The starting design is a 64-residue minibinder that lays a short strand along the edge of its target, the copper chaperone PCu(A)C from Alcaligenaceae, and rests its helices against nearby loops. All structures and binding effects described here are computed, not measured.

Target: MKFLKFMAVVGFQSVMAASAWADSHGNHGQQGHHASKPMSGEMVQQMPVAENVKAENCWLRLLPGSAPSAGYFLLHNNRSESVVVVAAVADAFDDVMVHQTRHENGLSRMAMVSEVPVAAGGQLEFKPGSYHLMLEKANRPVQVGDLVEVSIVLKSNERVVASCEVKPAGTLKHSAGMSH

Starting design: QFEFVLSEEQLMKNAKAIRKIAKEVLKEQGIDESKYPTVRDQAKFLLKNYPPSELQALIKLLSQ

Folding the sequences together gives this model.
């Protein structure tokens, strides 16, 4: 893979001052044992797995160097009410964010989104040029062909579990290069 | 929430990097390079298929 030759350590991850944020949120009945425990993959793993909401065709695009990886999947809402995606976690990455890209006359606009509704009985595709996960701070080596477990978090405090295949940087869609 | 915006014109200022990125992607996908003969065509192709944050990161890696 020629993209792997571009190894550079210029990924300036914007690290926020999370300590100040943690000090302002002691509302959980003051039952905390210590300063703070991040709501992280551990909290998400305790959430029940959603019934009648499924993710399929999950893949992650691996970019060279420290560049963020992008994640994509198809979410099916087989419920009679809308569901709302609010976050995601991945077992191989410490930071995962939900973004939307929109295109307009030679411009590409990307912004983080806090809520992504999926209509009752509908589906929503996370795909290049649209909604995607941005995955940063890999916590283990990741290579093409690996499987990464992603939990998509719903506003209802349920999780949707996907097994996502890591794909080369040139991948453009699920099963790219596979003819039918 | 603020937006990250990337335009064709911004990509065109990095023509060498854009040609290199597009060439590698097209080759990996088995797409004929002649379908995207100009740097502007290649920039449009990349903007449709990559979030702007990914393109910015790739351009940075190649601009050394």
């Amino acid at each position: 893979m020629k993209f792997l030759k571009f190894m550079a350590v210029v990924g300036f991850q914007s690290v926020m001052a999370a300590s100040a944020w943690a000090d302002s949120h002691g509302n959980h009945g003051q039952q905390g044992h210590h300063a703070s425990k991040p709501m992280s993959g551990e909290m998400v793993q305790q959430m029940p797995v959603a019934e009648n909401v499924k993710a399929e065709n999950c893949w992650l695009r691996l970019l060279p160097g420290s560049a963020p990886s992008a994640g994509y999947f198809l979410l099916h809402n087989n419920r009679s009410e809308s569901v709302v995606v609010v976050a995601a976690v991945a077992d191989a990455f410490d930071d995962v964010m939900v973004h939307q890209t929109r295109h307009e006359n030679g411009l590409s606009r990307m912004a983080m989104v806090s809520e992504v509704p999926v209509a009752a009985g509908g589906q929503l595709e996370f795909k290049p040029g649209s909604y995607h996960l941005m995955l940063e701070k890999a916590n283990r080596p990741v290579q093409v062909g690996d499987l990464v477990e992603v939990s998509i978090v719903l506003k209802s405090n349920e999780r949707v579990v996907a097994s996502c295949e890591v794909k080369p940087a040139g991948t453009l869609k699920h099963s790219a290069g596979m003819s039918h | 929430q603020f937006e990250f915006v990337l335009s064709e014109e911004q990509l065109m200022k990095n023509a060498k990097a854009i040609r290199k990125i597009a060439k590698e992607v097209l080759k990996e996908q088995g797409i004929d390079e002649s379908k995207y003969p100009t740097v502007r065509d290649q920039a449009k192709f990349l903007l449709k298929n990559y979030p702007p944050s990914e393109l910015q990161a790739l351009i940075k890696l190649l601009s050394q």

The backbones of binder F4 and L6 pair with target M110 and S108. Binder V25, Q29, F45 and Y50 gather around target L172, while binder P52 lies against target S108 and M110. Nearby, binder E54 forms a salt bridge with target R61.

The first mutant, E54→F with L61→K, is predicted to be harmful. Phenylalanine still touches target L63 but loses the salt bridge to target R61 and a hydrogen bond to the backbone of A70. Lysine only grazes the target where leucine packed against F6 and P64. Either loss could be responsible, and the starting design remains the running best.

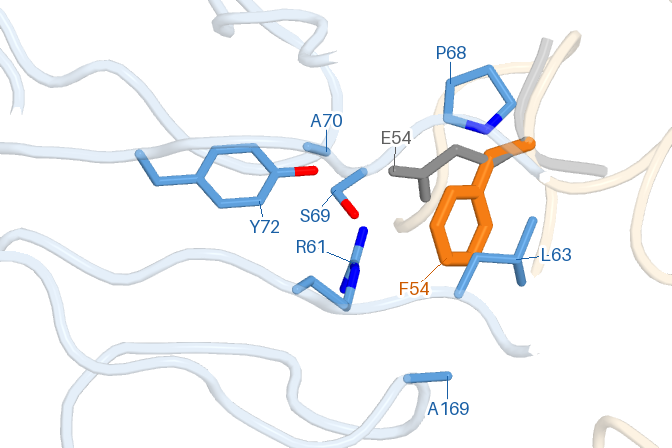
E54→F beside target R61, L63 and A70, with the old side chain gray, the new one orange and target residues blue. In every panel, a dashed line is a polar contact in that particular model; some don't hold up in repeat predictions, and the text doesn't count them.

Combining E8→R with L62→E is predicted to be harmless, though no gain. Binder position 8 loses its backbone hydrogen bond to target G106, and position 62 leaves target F6. The binder shifts so that its F2 replaces F4 in pairing with target M110, which may compensate. Neither mutation is kept.

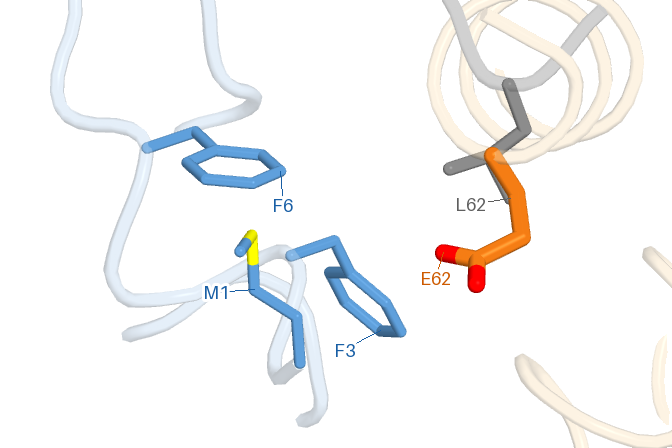
L62→E near target M1, F3 and F6.

The pair K27→Q and L62→A is predicted to be helpful. Binder position 27, in the second helix, has no steady target contact before or after, and alanine at 62 gives up leucine's packing against target F6. The contacts therefore do not explain the gain. This mutant becomes the running best.

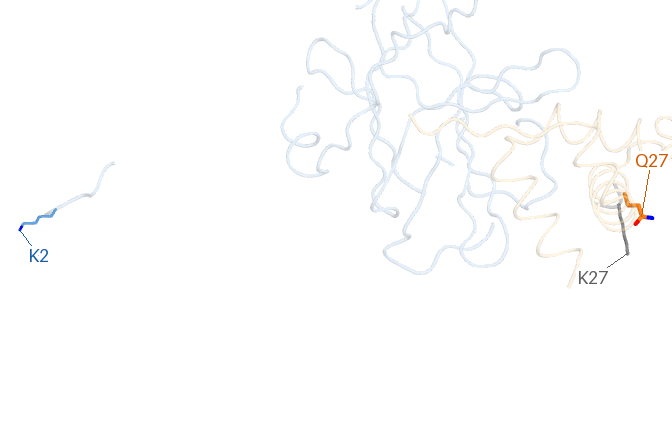
K27→Q shown with target K2.

Together, L47→K and Y50→I are predicted to be very harmful, and the mutant cannot be placed reliably on the target. Binder L47 only brushes the surface, whereas Y50 packs against target R61 and L172 and hydrogen-bonds to the backbone of A169. Isoleucine lacks both the ring and the hydroxyl, making it the likelier cause, although the two mutations are not separated. Both are dropped.

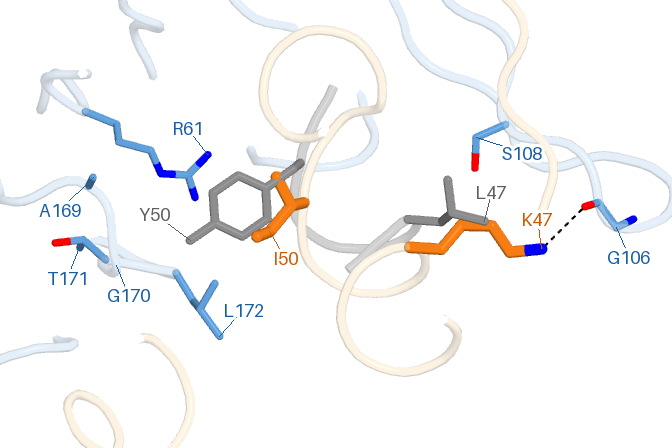
Y50→I and L47→K with target R61, S108, A169 and L172.

Next comes F4→M with V5→E, which is predicted to be helpful. Binder position 4 keeps its backbone bond to target M110. Where valine simply rested on target R109, glutamate adds a salt bridge and also reaches target L107. Binder E3, meanwhile, trades its own bridge to R109 for hydrogen bonds with target H99 and the M110 backbone. The strand as a whole seems better seated, and both mutations are carried forward.

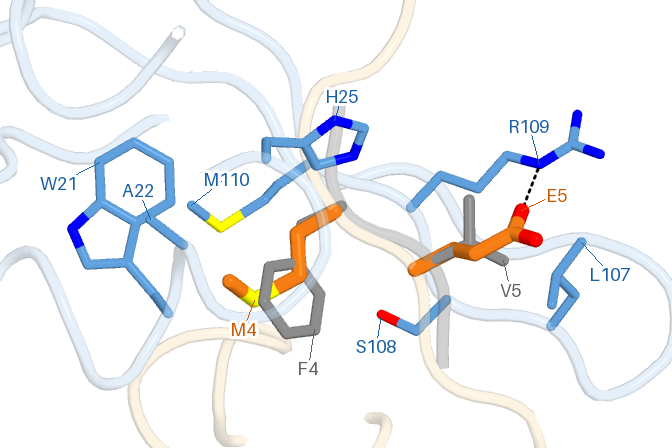
V5→E and F4→M by target L107, R109 and M110, with the old binder laid onto the new pose.

On its own, E54→Q is predicted to be helpful. The salt bridge to target R61 and a hydrogen bond to Y72 go, but glutamine hydrogen-bonds to R61 and to the target backbone at R61 and P68, while packing against L63 and A70. An amide can donate hydrogen bonds as well as accept them, which probably suits this backbone-lined site better than a carboxylate does. Q54 joins the running best.

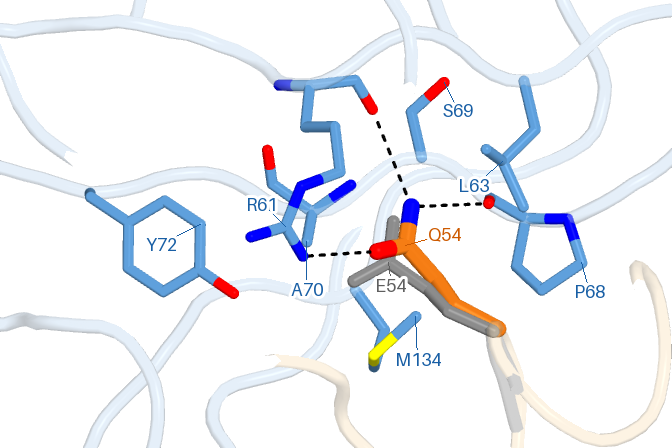
E54→Q among target R61, L63, P68, A70 and Y72.

K48→G with N49→Q is predicted to be neutral. Binder position 48 hardly meets the target in either form. Position 49 keeps its packing on target L172 and its hydrogen bond to target R61, which uses the binder backbone and so needs no particular side chain. The running best is unchanged.

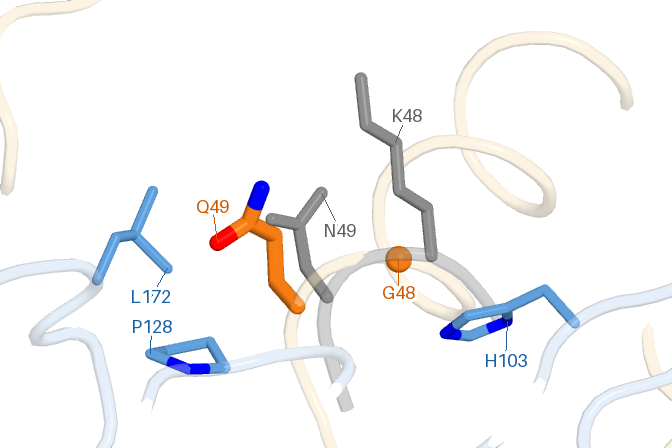
N49→Q and K48→G with target H103, P128 and L172.

The mutant carrying Q29→R and P52→H is predicted to be severely harmful, with no dependable bound arrangement. In the running best, Q29 hydrogen-bonds to the backbone of target G170 and touches L172, while P52 fits against target S108, R109 and M110. Both replacements are larger and might crowd their sites, but the blame cannot be divided. Neither is retained.

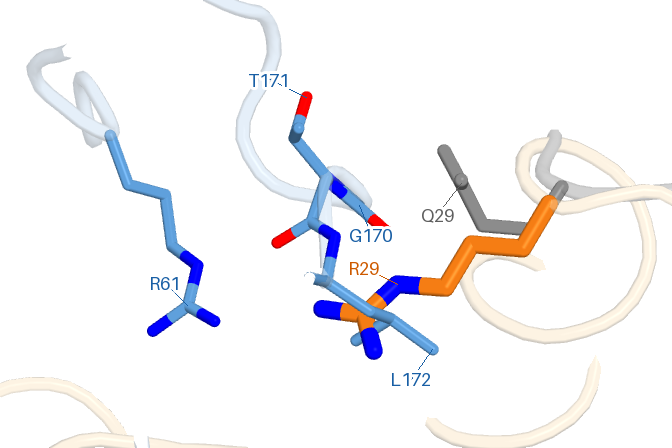
Q29→R near target G170, T171 and L172, with the mutant laid onto the earlier design's pose.

Introducing F2→N and E5→K is predicted to be harmless. Binder position 2 stops packing on target R109, and lysine at 5, though still lying against target L107 and R109, replaces a salt bridge with a like charge. Binder E3 returns to bridging R109 at the expense of its bonds to H99 and M110, perhaps cushioning the charge reversal. The mutations are not adopted.

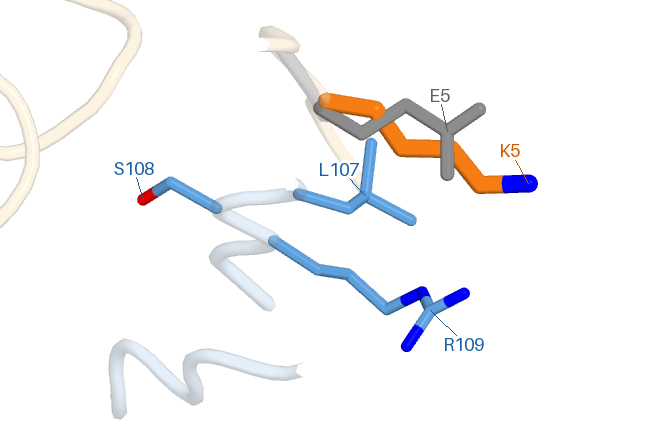
E5→K alongside target L107, S108 and R109.

The single mutation L61→R is predicted to be neutral. Arginine packs against target P64 as leucine does, presumably through the hydrocarbon part of its side chain. The running best keeps leucine.

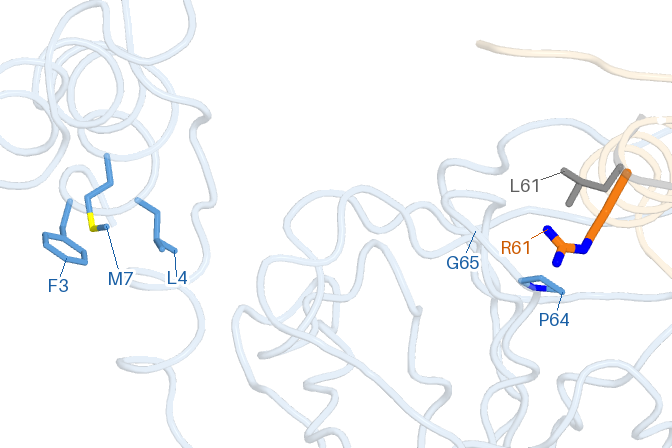
Binder L61→R near target F3, P64 and G65.

Pairing M4→V with E8→N is predicted to be harmful. The binder strand slips: position 4 now pairs with target S108 instead of M110, binder F2 takes over M110, and position 8 loses target G106. Binder E3 also loses its hydrogen bonds to target H99 and M110. A similar slip was tolerated in the E8→R mutant, so the cost here may reflect the contacts the strand has since acquired. Both mutations are discarded.

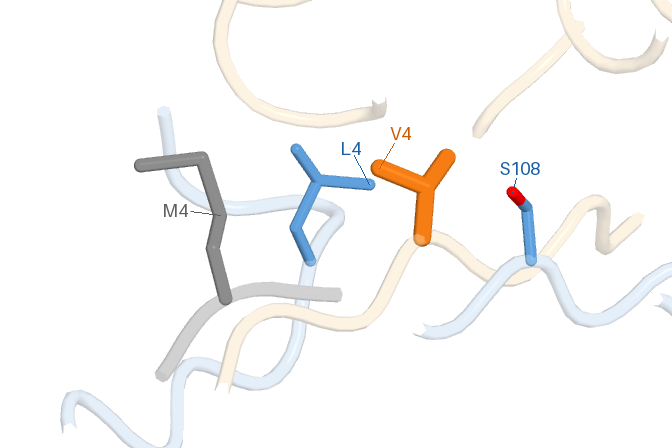
M4→V with target L4 and S108, the old binder laid onto the new pose.

L47→N combined with P52→M is predicted to be strongly harmful. Binder position 47 loses only a glancing contact, but methionine at 52 scarcely reaches target M110, where proline lay across S108, R109 and M110. Binder E3 also loses contact with target H99, A111 and M112. Proline's compact ring may both fit the surface and set the start of the fourth helix, though its role is not isolated. The running best stands.

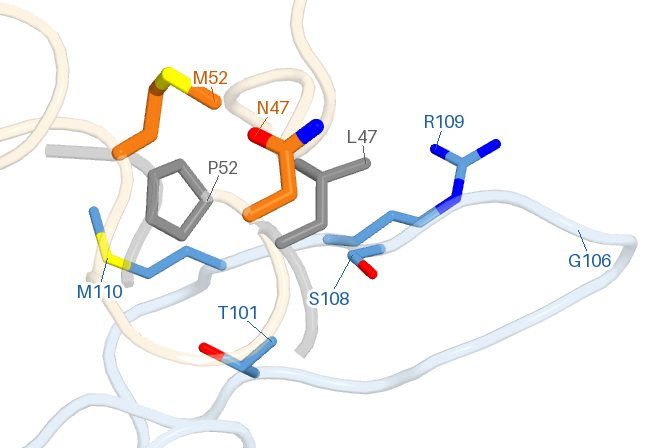
P52→M and L47→N with target G106, S108, R109 and M110.

With E3→D and Y50→R, the change is predicted to be very harmful, and no trustworthy pose emerges. Aspartate may be too short to reproduce glutamate's bond to target H99, while arginine would bring a positive charge to where tyrosine packs on target R61. Either could matter, although this echoes the earlier mutant lacking binder Y50. Neither mutation goes forward.

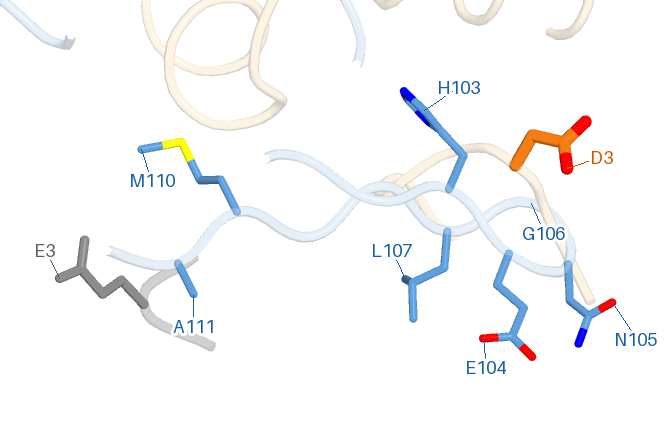
E3→D with target L107, M110 and A111, the mutant laid onto the earlier design's pose.

Q54→L alone is predicted to be highly harmful. Leucine packs against target L63, P68, S69, A70 and M134, yet makes none of glutamine's hydrogen bonds, and binder P51 loses its contact with target M134. Covering polar groups without offering them partners probably costs more than the packing returns. Glutamine stays.

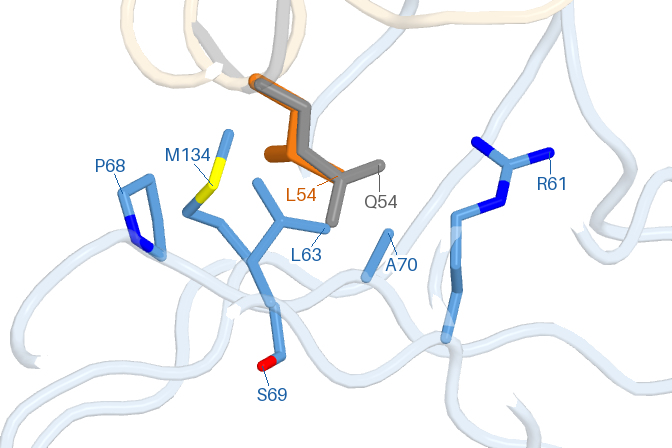
Q54→L among target R61, L63, P68, A70 and M134.

E28→S together with Q29→E is predicted to be harmless, without benefit. Both binder positions lose their hydrogen bonds to the backbone of target G170. Serine makes only faint contact, but glutamate at 29 packs along target G170, T171 and L172, suggesting that covering this loop matters more than those bonds. The mutant is set aside.

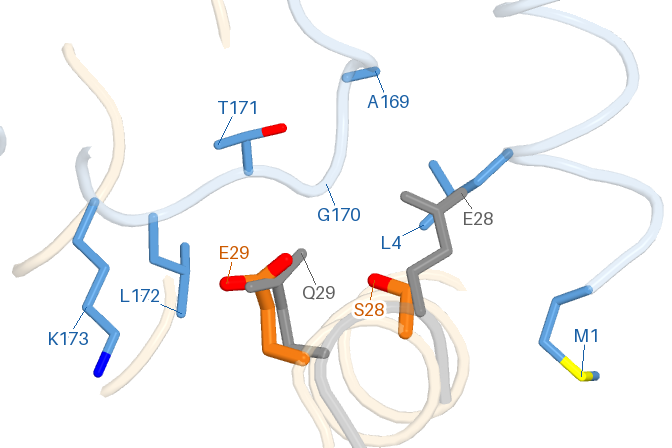
Q29→E and E28→S by target G170, T171 and L172.

The best design overall carries F4→M, V5→E, K27→Q, E54→Q and L62→A, a combination predicted to be very helpful relative to the start.

Final design: QFEMELSEEQLMKNAKAIRKIAKEVLQEQGIDESKYPTVRDQAKFLLKNYPPSQLQALIKLASQ

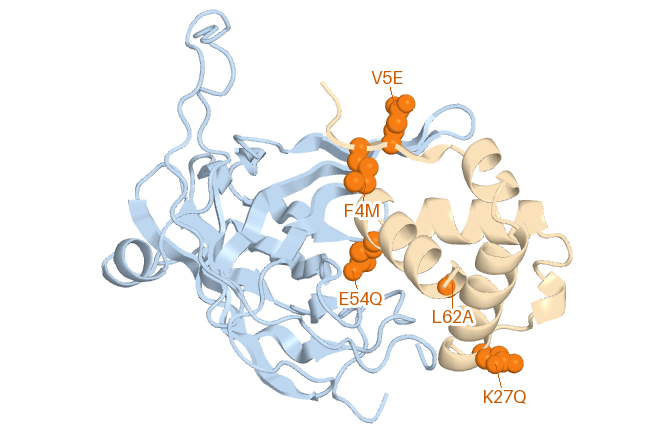
The final complex, with the target pale blue, the binder pale orange and side chains that differ from the start as orange spheres.

Against this target, the predictions most clearly favor a neutral amide at binder position 54, able to hydrogen-bond with target R61 and the surrounding backbone. Glutamate does less well there, and leucine far less well. They also favor keeping tyrosine at binder position 50, against target R61 and L172, and proline at 52, against target S108 to M110, although that evidence comes from paired mutations.

Along the target's edge strand, the predictions favor backbone pairing by binder residues 3, 4 and 6, with E8 holding target G106 and an acidic side chain at 5 or 3 facing target R109. Binder positions 28, 48, 49 and 61 tolerate some variation, 29 accepts glutamate, and 62 needs no large hydrophobic group. The changes to avoid are hydrophobic replacements at 54, loss of the aromatic ring at 50, bulky residues at 52, and mutations that pull the well-seated strand out of register.